A nanobody against a Caulobacter toxin

The binder covered a surface of this Caulobacter toxin made of two helices, a neighbouring sheet and the amino terminus, where nonpolar side chains lay among charges of both signs. Structures and outcomes alike were computed, with a prediction rather than an assay deciding each verdict.

Target: MSGYRLSFLARRDIDDIRAYSKAQWGPRRAAAYLRDIQRAFDLVGSHPAAGRQDERLISVYRRHTVGSHVIFYRSASQMTLIVRILHQQMDPSSHL

Starting nanobody: EVQLVESGGGLVQAGGSLRLSCVASGIDVRYDKIAWYRQPPGNERDWVATIAIFSTNYADSVKGRFTVSRDNAKNTLYLQMNSLEPEDTATYYCWDAFSKIWGQGTLVTVSS

Here is the predicted structure of the unmutated complex.
């Protein structure tokens, strides 16, 4: 497995998470949290089987939890496609 | 189509500094994983540094002396190289991990 890509919507999710985290916790704590998210991206990119199949979506998507967020991703031909990064309290069926 | 164009190379004395640029098109540097490599004369390409969405990583040989950054408005990456040594002499390339495209390189020569 060669890595990961972000969907257009996942890019927007990242922008929202970056902005919210800075506003909520200040730049130092936000940077630490965002590095955790980066490690999770790297994990699902190199080990796509690490996440669980999403039980509420009978689909090709897998999920991996990091902090208060869940990374939803699937396999694409040469890499992992990160489709969304949603807060753990959001309903994924409304956002996938 | 993805293109990466390096610039900023040149001749510099040991102890000096240079800033290299990598101008990208066809990708958005905010959401990509891009690396700097270098190829010393007569040698293979060596990894120098990687910038990802939320992290940067450096080869041990450059850590503390080199810094990667990006300018999102110009879709450009920078490699700031300080405390240059003759062993830093190389052609420097940027590389996009998603498209697997290399730039054409920019030559850095560090004289004693």

Numbering ran sequentially along each chain, not by an antibody scheme. Every swap was made in the binder, on the best design so far, the incumbent.

The first mutant combined Y31W in CDR1 with F98M in CDR3. Y31 had lain against the target's R11 and D15, hydrogen bonding to D15, while F98 rested on its Y4 and R5. The predicted interaction suffered, and no reliable pose emerged. Losing either the tyrosine hydroxyl or the phenyl ring could have been responsible.

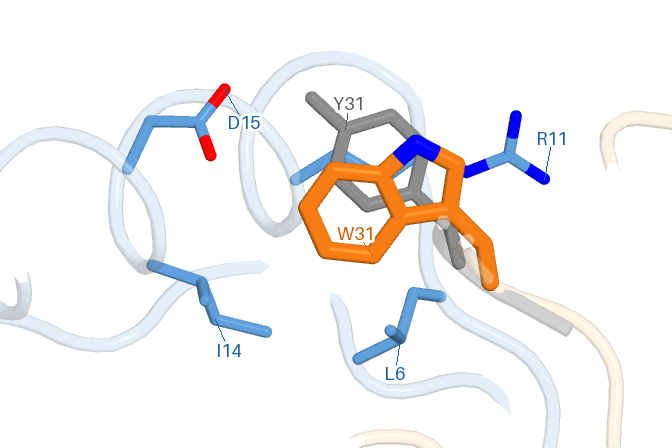
Y31W near the target's L6, R11, I14 and D15, with the old side chain gray, the new one orange and target residues blue. Dashes in these pictures mark polar contacts in a single prediction; the text counts only contacts that most of the models share.

Next came I27L in CDR1 with F54Y in CDR2. I27 had made no lasting contact, whereas F54 lay among the target's I14, R18, L34, I37, Q38 and F41. Modelled binding improved, and this became the incumbent. L27 only grazed the target's R5; Y54 kept I14, L34 and a backbone hydrogen bond to Q38. The binder's R30 gained a salt bridge to D15, though near the like-charged R18, and Y31 picked up the target's I14 as I53 lost it. The loops had apparently resettled, but neither swap could be credited alone.

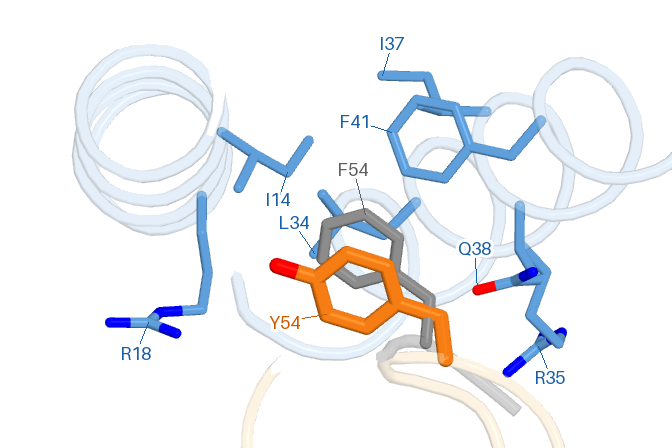
F54Y with the target's I14, R18, L34, I37, Q38 and F41.

Y31H changed the tyrosine that now touched the target's R11, I14 and D15. This binder was expected to bind far less avidly than the incumbent, and it had no dependable pose. The smaller, more polar ring probably could not both cover I14 and reach D15.

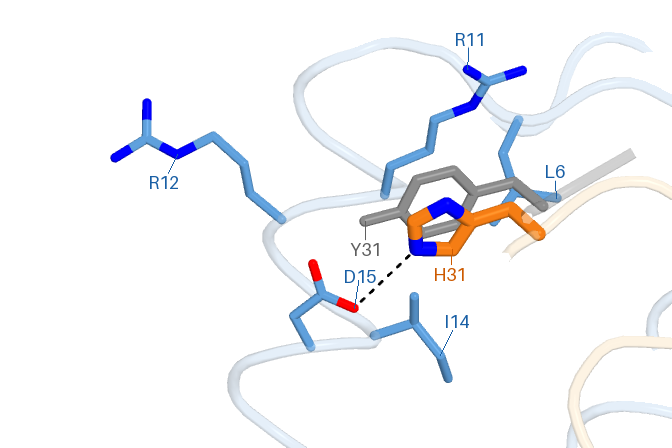
Y31H beside the target's R11, I14 and D15.

K33Y in CDR1 was paired with A52S in CDR2. K33 had lain along the target's M1 and Y4 and formed a salt bridge with D42; A52 just brushed Y4 and Q38. Following these swaps, the target was predicted to be bound far worse, and the placement was uncertain. Removing the charge opposite D42 was a plausible cause, though the serine might have contributed.

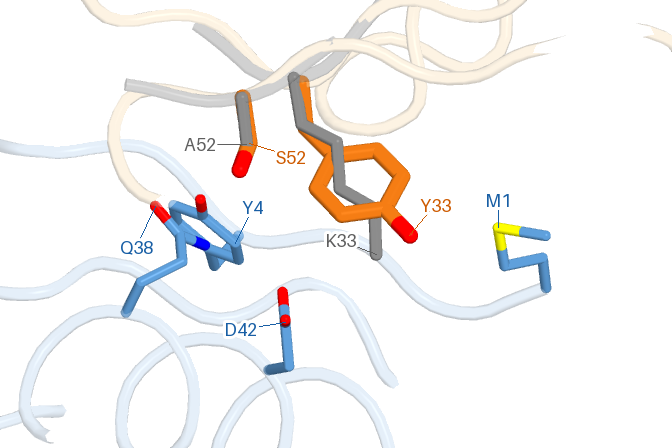
K33Y and A52S laid onto the earlier design's pose, near the target's M1, Y4, Q38 and D42.

L27M and Y54W replaced a leucine that skimmed the target's R5 and a tyrosine set against its I14, L34 and Q38. The computed interaction suffered badly, leaving no convincing pose. The indole may have been too bulky between the helices, but it was not tested apart from the methionine.

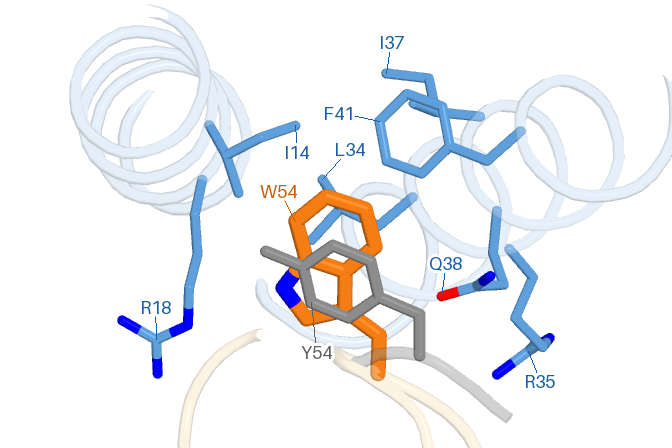
Y54W among the target's I14, R18, L34, Q38 and F41.

Y54R altered the same tyrosine alone, at its seat on the target's I14, L34 and Q38. The model gave greatly impaired binding and no settled arrangement. A flexible cation likely made a poor substitute for a ring on this largely nonpolar patch, especially with the target's R18 nearby.

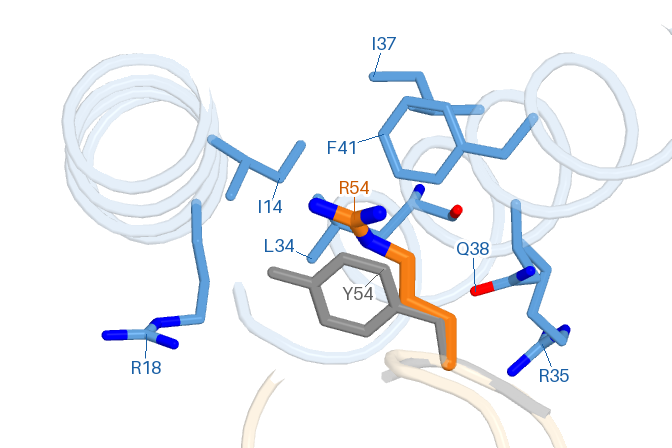
Y54R laid onto the earlier design's pose, with the target's I14, R18, L34 and Q38.

Y31R returned to the tyrosine against the target's R11, I14 and D15. The mutant was predicted to bind much less avidly than the incumbent and could not be placed with confidence. Arginine might have paired with D15, but it also brought positive charge toward R11. As with histidine, the tyrosine's particular shape and hydroxyl seemed hard to replace.

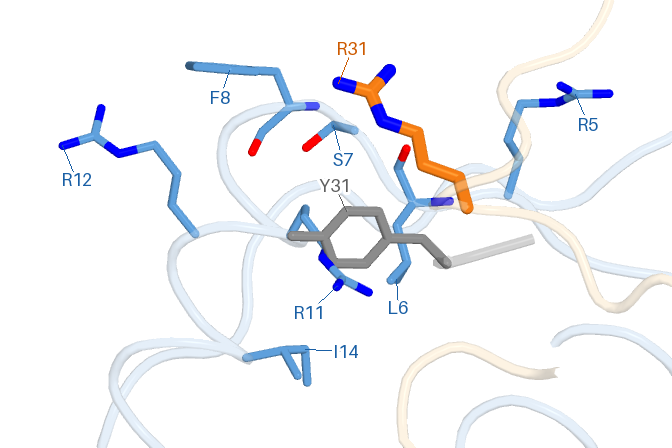
Y31R near the target's R5, L6, R11 and I14.

F98Y added a hydroxyl to the ring lying on the target's Y4, R5 and M79. The target was expected to be bound far worse afterwards, and no trustworthy pose remained. Perhaps the hydroxyl had no room or no partner against the sheet, although the contacts did not show this.

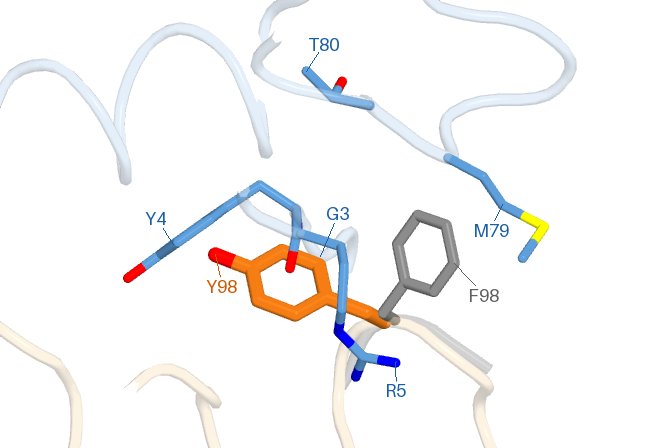
F98Y laid onto the earlier design's pose, beside the target's Y4, R5 and M79.

I53L moved a methyl branch in a CDR2 residue that touched the target's F41 and hydrogen bonded through its backbone to Q38. The predicted interaction benefited, and the swap was carried forward. L53 kept the hydrogen bond and leaned on I14 instead of F41. Branching farther from the backbone presumably suited this nonpolar groove better.

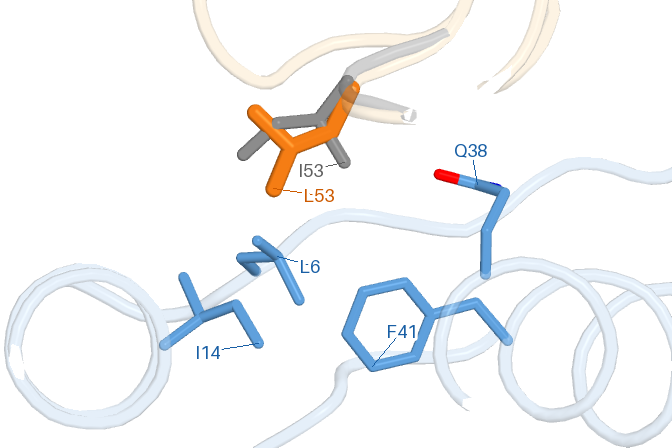
I53L with the target's L6, I14, Q38 and F41.

D32S in CDR1 came with F98V. D32 had formed salt bridges with the target's R5 and R11, and F98 had covered its Y4, R5 and M79. Modelled binding was severely impaired. S32 scarcely reached R5, while V98 touched G3, R5 and M79 but not Y4. The binder's Y31, K33 and T50 lost the target's L6, Y4 and M1, respectively, and new contacts from L53 to F41 and S55 to Q38 evidently did not compensate. Either the missing charge or the missing ring could have mattered.

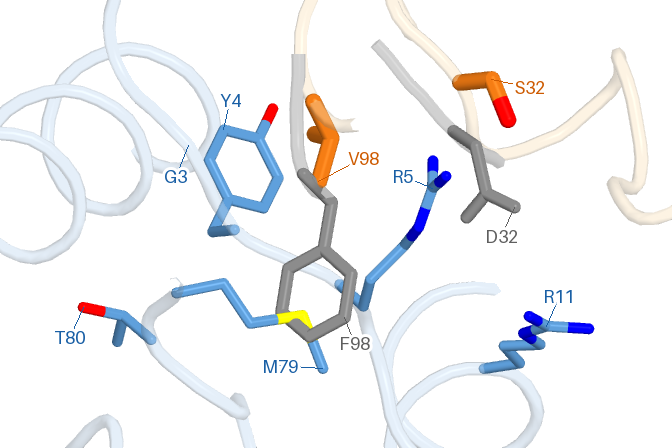
F98V and D32S with the target's G3, Y4, R5, R11 and M79.

A52D put an acid where alanine had lightly touched the target's Y4 and Q38. This binder was expected to bind far less avidly than the incumbent, and no firm pose was found. A carboxylate there may have been crowded and repelled by the target's D42.

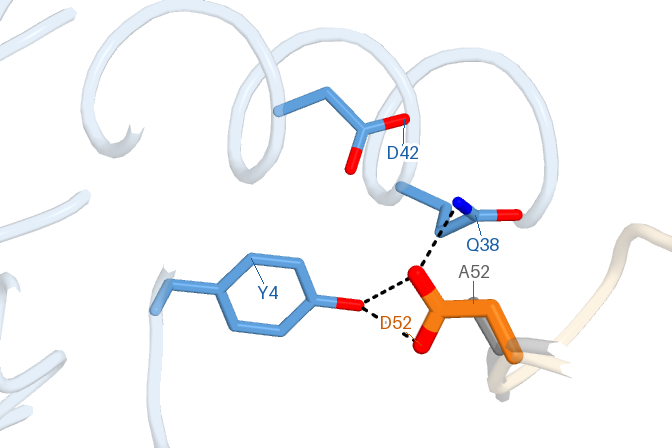
A52D near the target's Y4, Q38 and D42.

D96N neutralized a CDR3 aspartate that formed a salt bridge with the target's R5. Following the swap, predicted binding was worse than the incumbent's. N96 held no steady contact; the binder's D28 also lost its bridge to R11, D32 its packing on R5, and K33 its contact with M1. Since the amide is nearly the same size, charge was probably what counted.

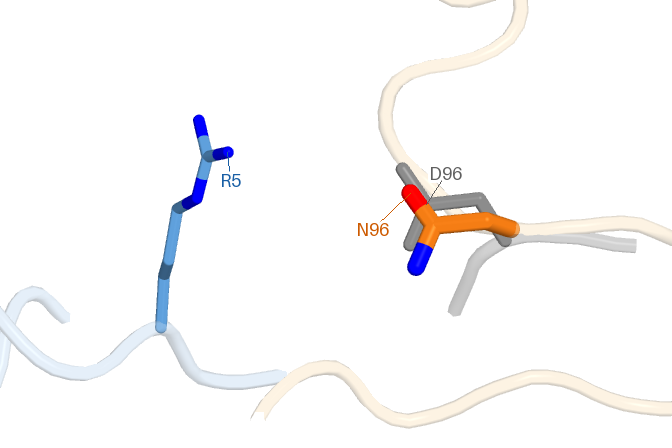
D96N beside the target's R5.

D32E was combined with S99E in CDR3. D32 had bridged the target's R5 and R11, while S99 only grazed R5 and M79. The computed interaction suffered heavily, with no credible pose. Extra negative charge near the arginines was thus not sufficient; the longer acid at 32 or the new one at 99 may have fitted badly.

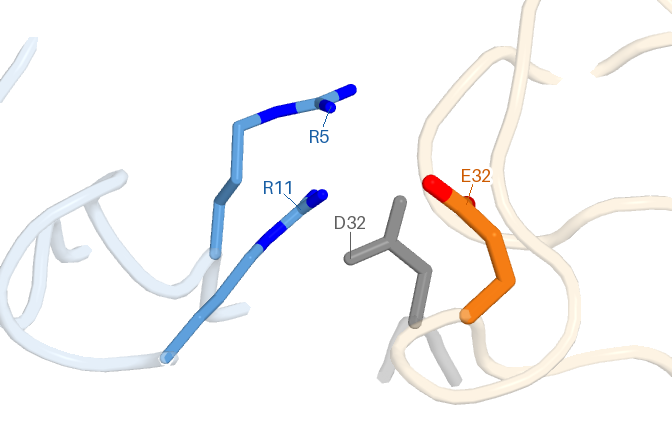
D32E with the target's R5 and R11.

A97E enlarged a CDR3 alanine that brushed the target's M1, S2 and G3. The model indicated much weaker binding. E97 kept only a glancing contact with G3, and the binder's D28, Y31 and D32 lost, respectively, the bridge to R11 and the packing on D15 and R5. A long acid by the target's amino terminus seemed to have nudged CDR1 out of place.

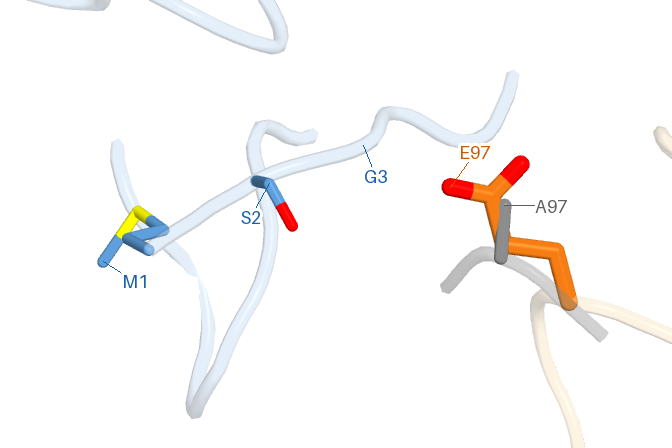
A97E beside the target's M1, S2 and G3.

S55K changed a CDR2 serine in slight contact with the target's Q38. The mutant was predicted to bind about as avidly as the incumbent, which stayed. K55 lay against Q38 and formed a salt bridge with D42. That may have added little because the binder's K33 already served D42, and because desolvating a lysine has a cost.

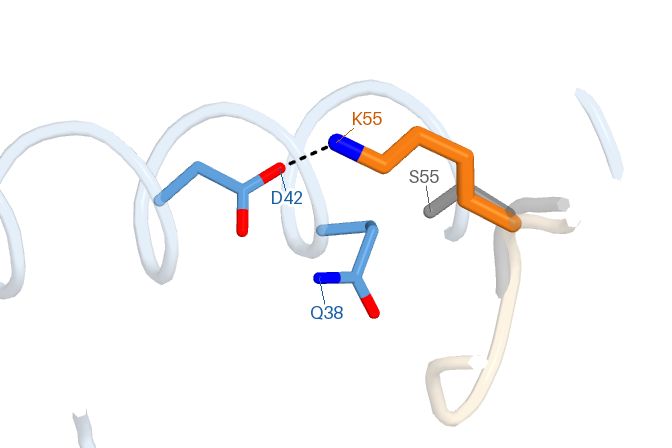
S55K with the target's Q38 and D42.

D28S removed a CDR1 aspartate that formed a salt bridge with the target's R11. The target was then expected to be bound better, and this mutant became the incumbent. S28 hardly touched R11, so the contacts did not explain the gain. With the binder's D32 also paired to R11, the second acid was possibly redundant.

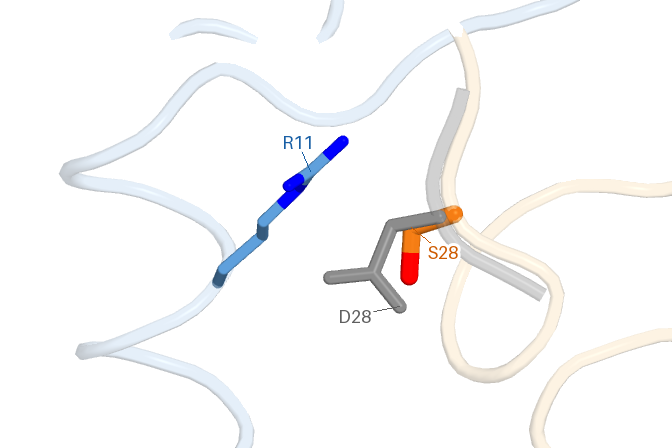
D28S beside the target's R11.

D32P replaced the aspartate that still bridged the target's R5 and R11. The predicted interaction suffered greatly, and the pose became unreliable. Proline both removed the charge and constrained the backbone. Together with the paired serine and glutamate mutants, this suggested a need for aspartate itself.

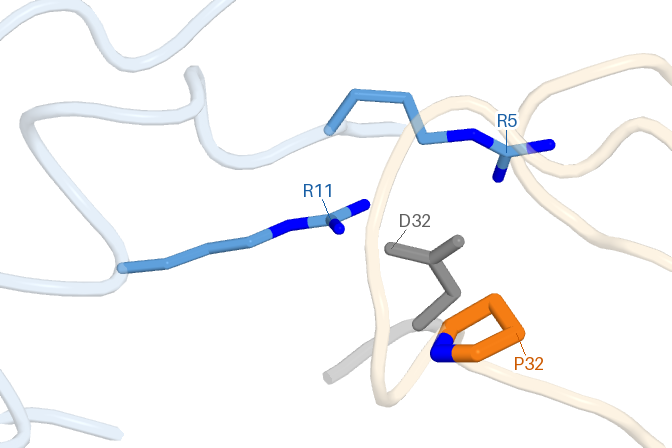
D32P laid onto the earlier design's pose, near the target's R5 and R11.

Y54N shortened the side chain then resting on the target's I14, R18, L34 and Q38. Modelled binding fell steeply. N54 hydrogen bonded to the target's R18 and A31 backbone and touched L34 and R35, but left I14 and Q38. The binder's A52 and S55 gained contacts with Q38, while L53 lost its backbone bond there. New polar contacts apparently could not replace a ring spanning the helices.

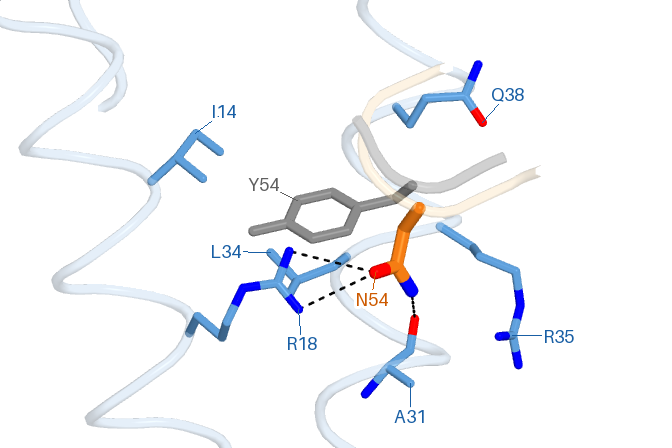
Y54N with the target's I14, R18, A31, L34, R35 and Q38.

The best design carried I27L, D28S, I53L and F54Y. It had a confidently modelled interface and was predicted to bind far better than the start.

Final nanobody: EVQLVESGGGLVQAGGSLRLSCVASGLSVRYDKIAWYRQPPGNERDWVATIALYSTNYADSVKGRFTVSRDNAKNTLYLQMNSLEPEDTATYYCWDAFSKIWGQGTLVTVSS

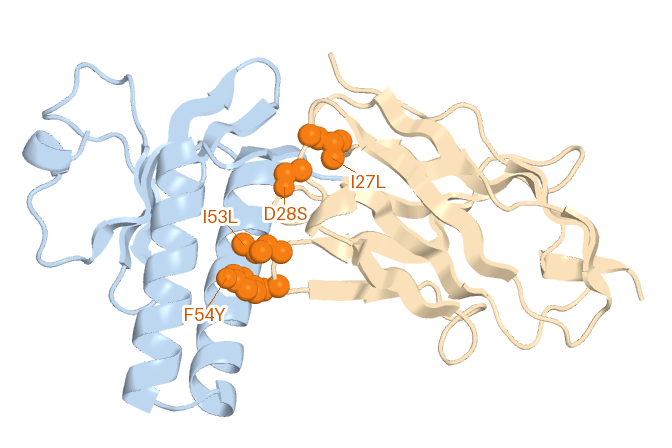
The whole final complex, with the target pale blue, the binder pale orange and side chains differing from the start as orange spheres.

On the target's helices, the predictions favored leucine at binder position 53 against I14 and a single aromatic ring at 54 against I14, L34 and Q38, with both backbones hydrogen bonded to Q38. They favored tyrosine at 31, covering the target's L6 and R11 and bonding to D15, and phenylalanine at 98 on its Y4, R5 and M79. Charges belonged in particular places: aspartates at binder positions 32 and 96 for the target's R5, the former also serving R11, and probably lysine at 33 for D42. The binder's R30 paired with D15, and T50 and W95 covered M1, but these were never varied.

The predictions disfavored acids in place of the binder's alanines at 52 and 97, histidine or arginine at 31, arginine or asparagine at 54, and even an added hydroxyl at 98. A further salt bridge to an already paired target residue brought no computed advantage: lysine at 55 changed little, and serine did better than aspartate at 28.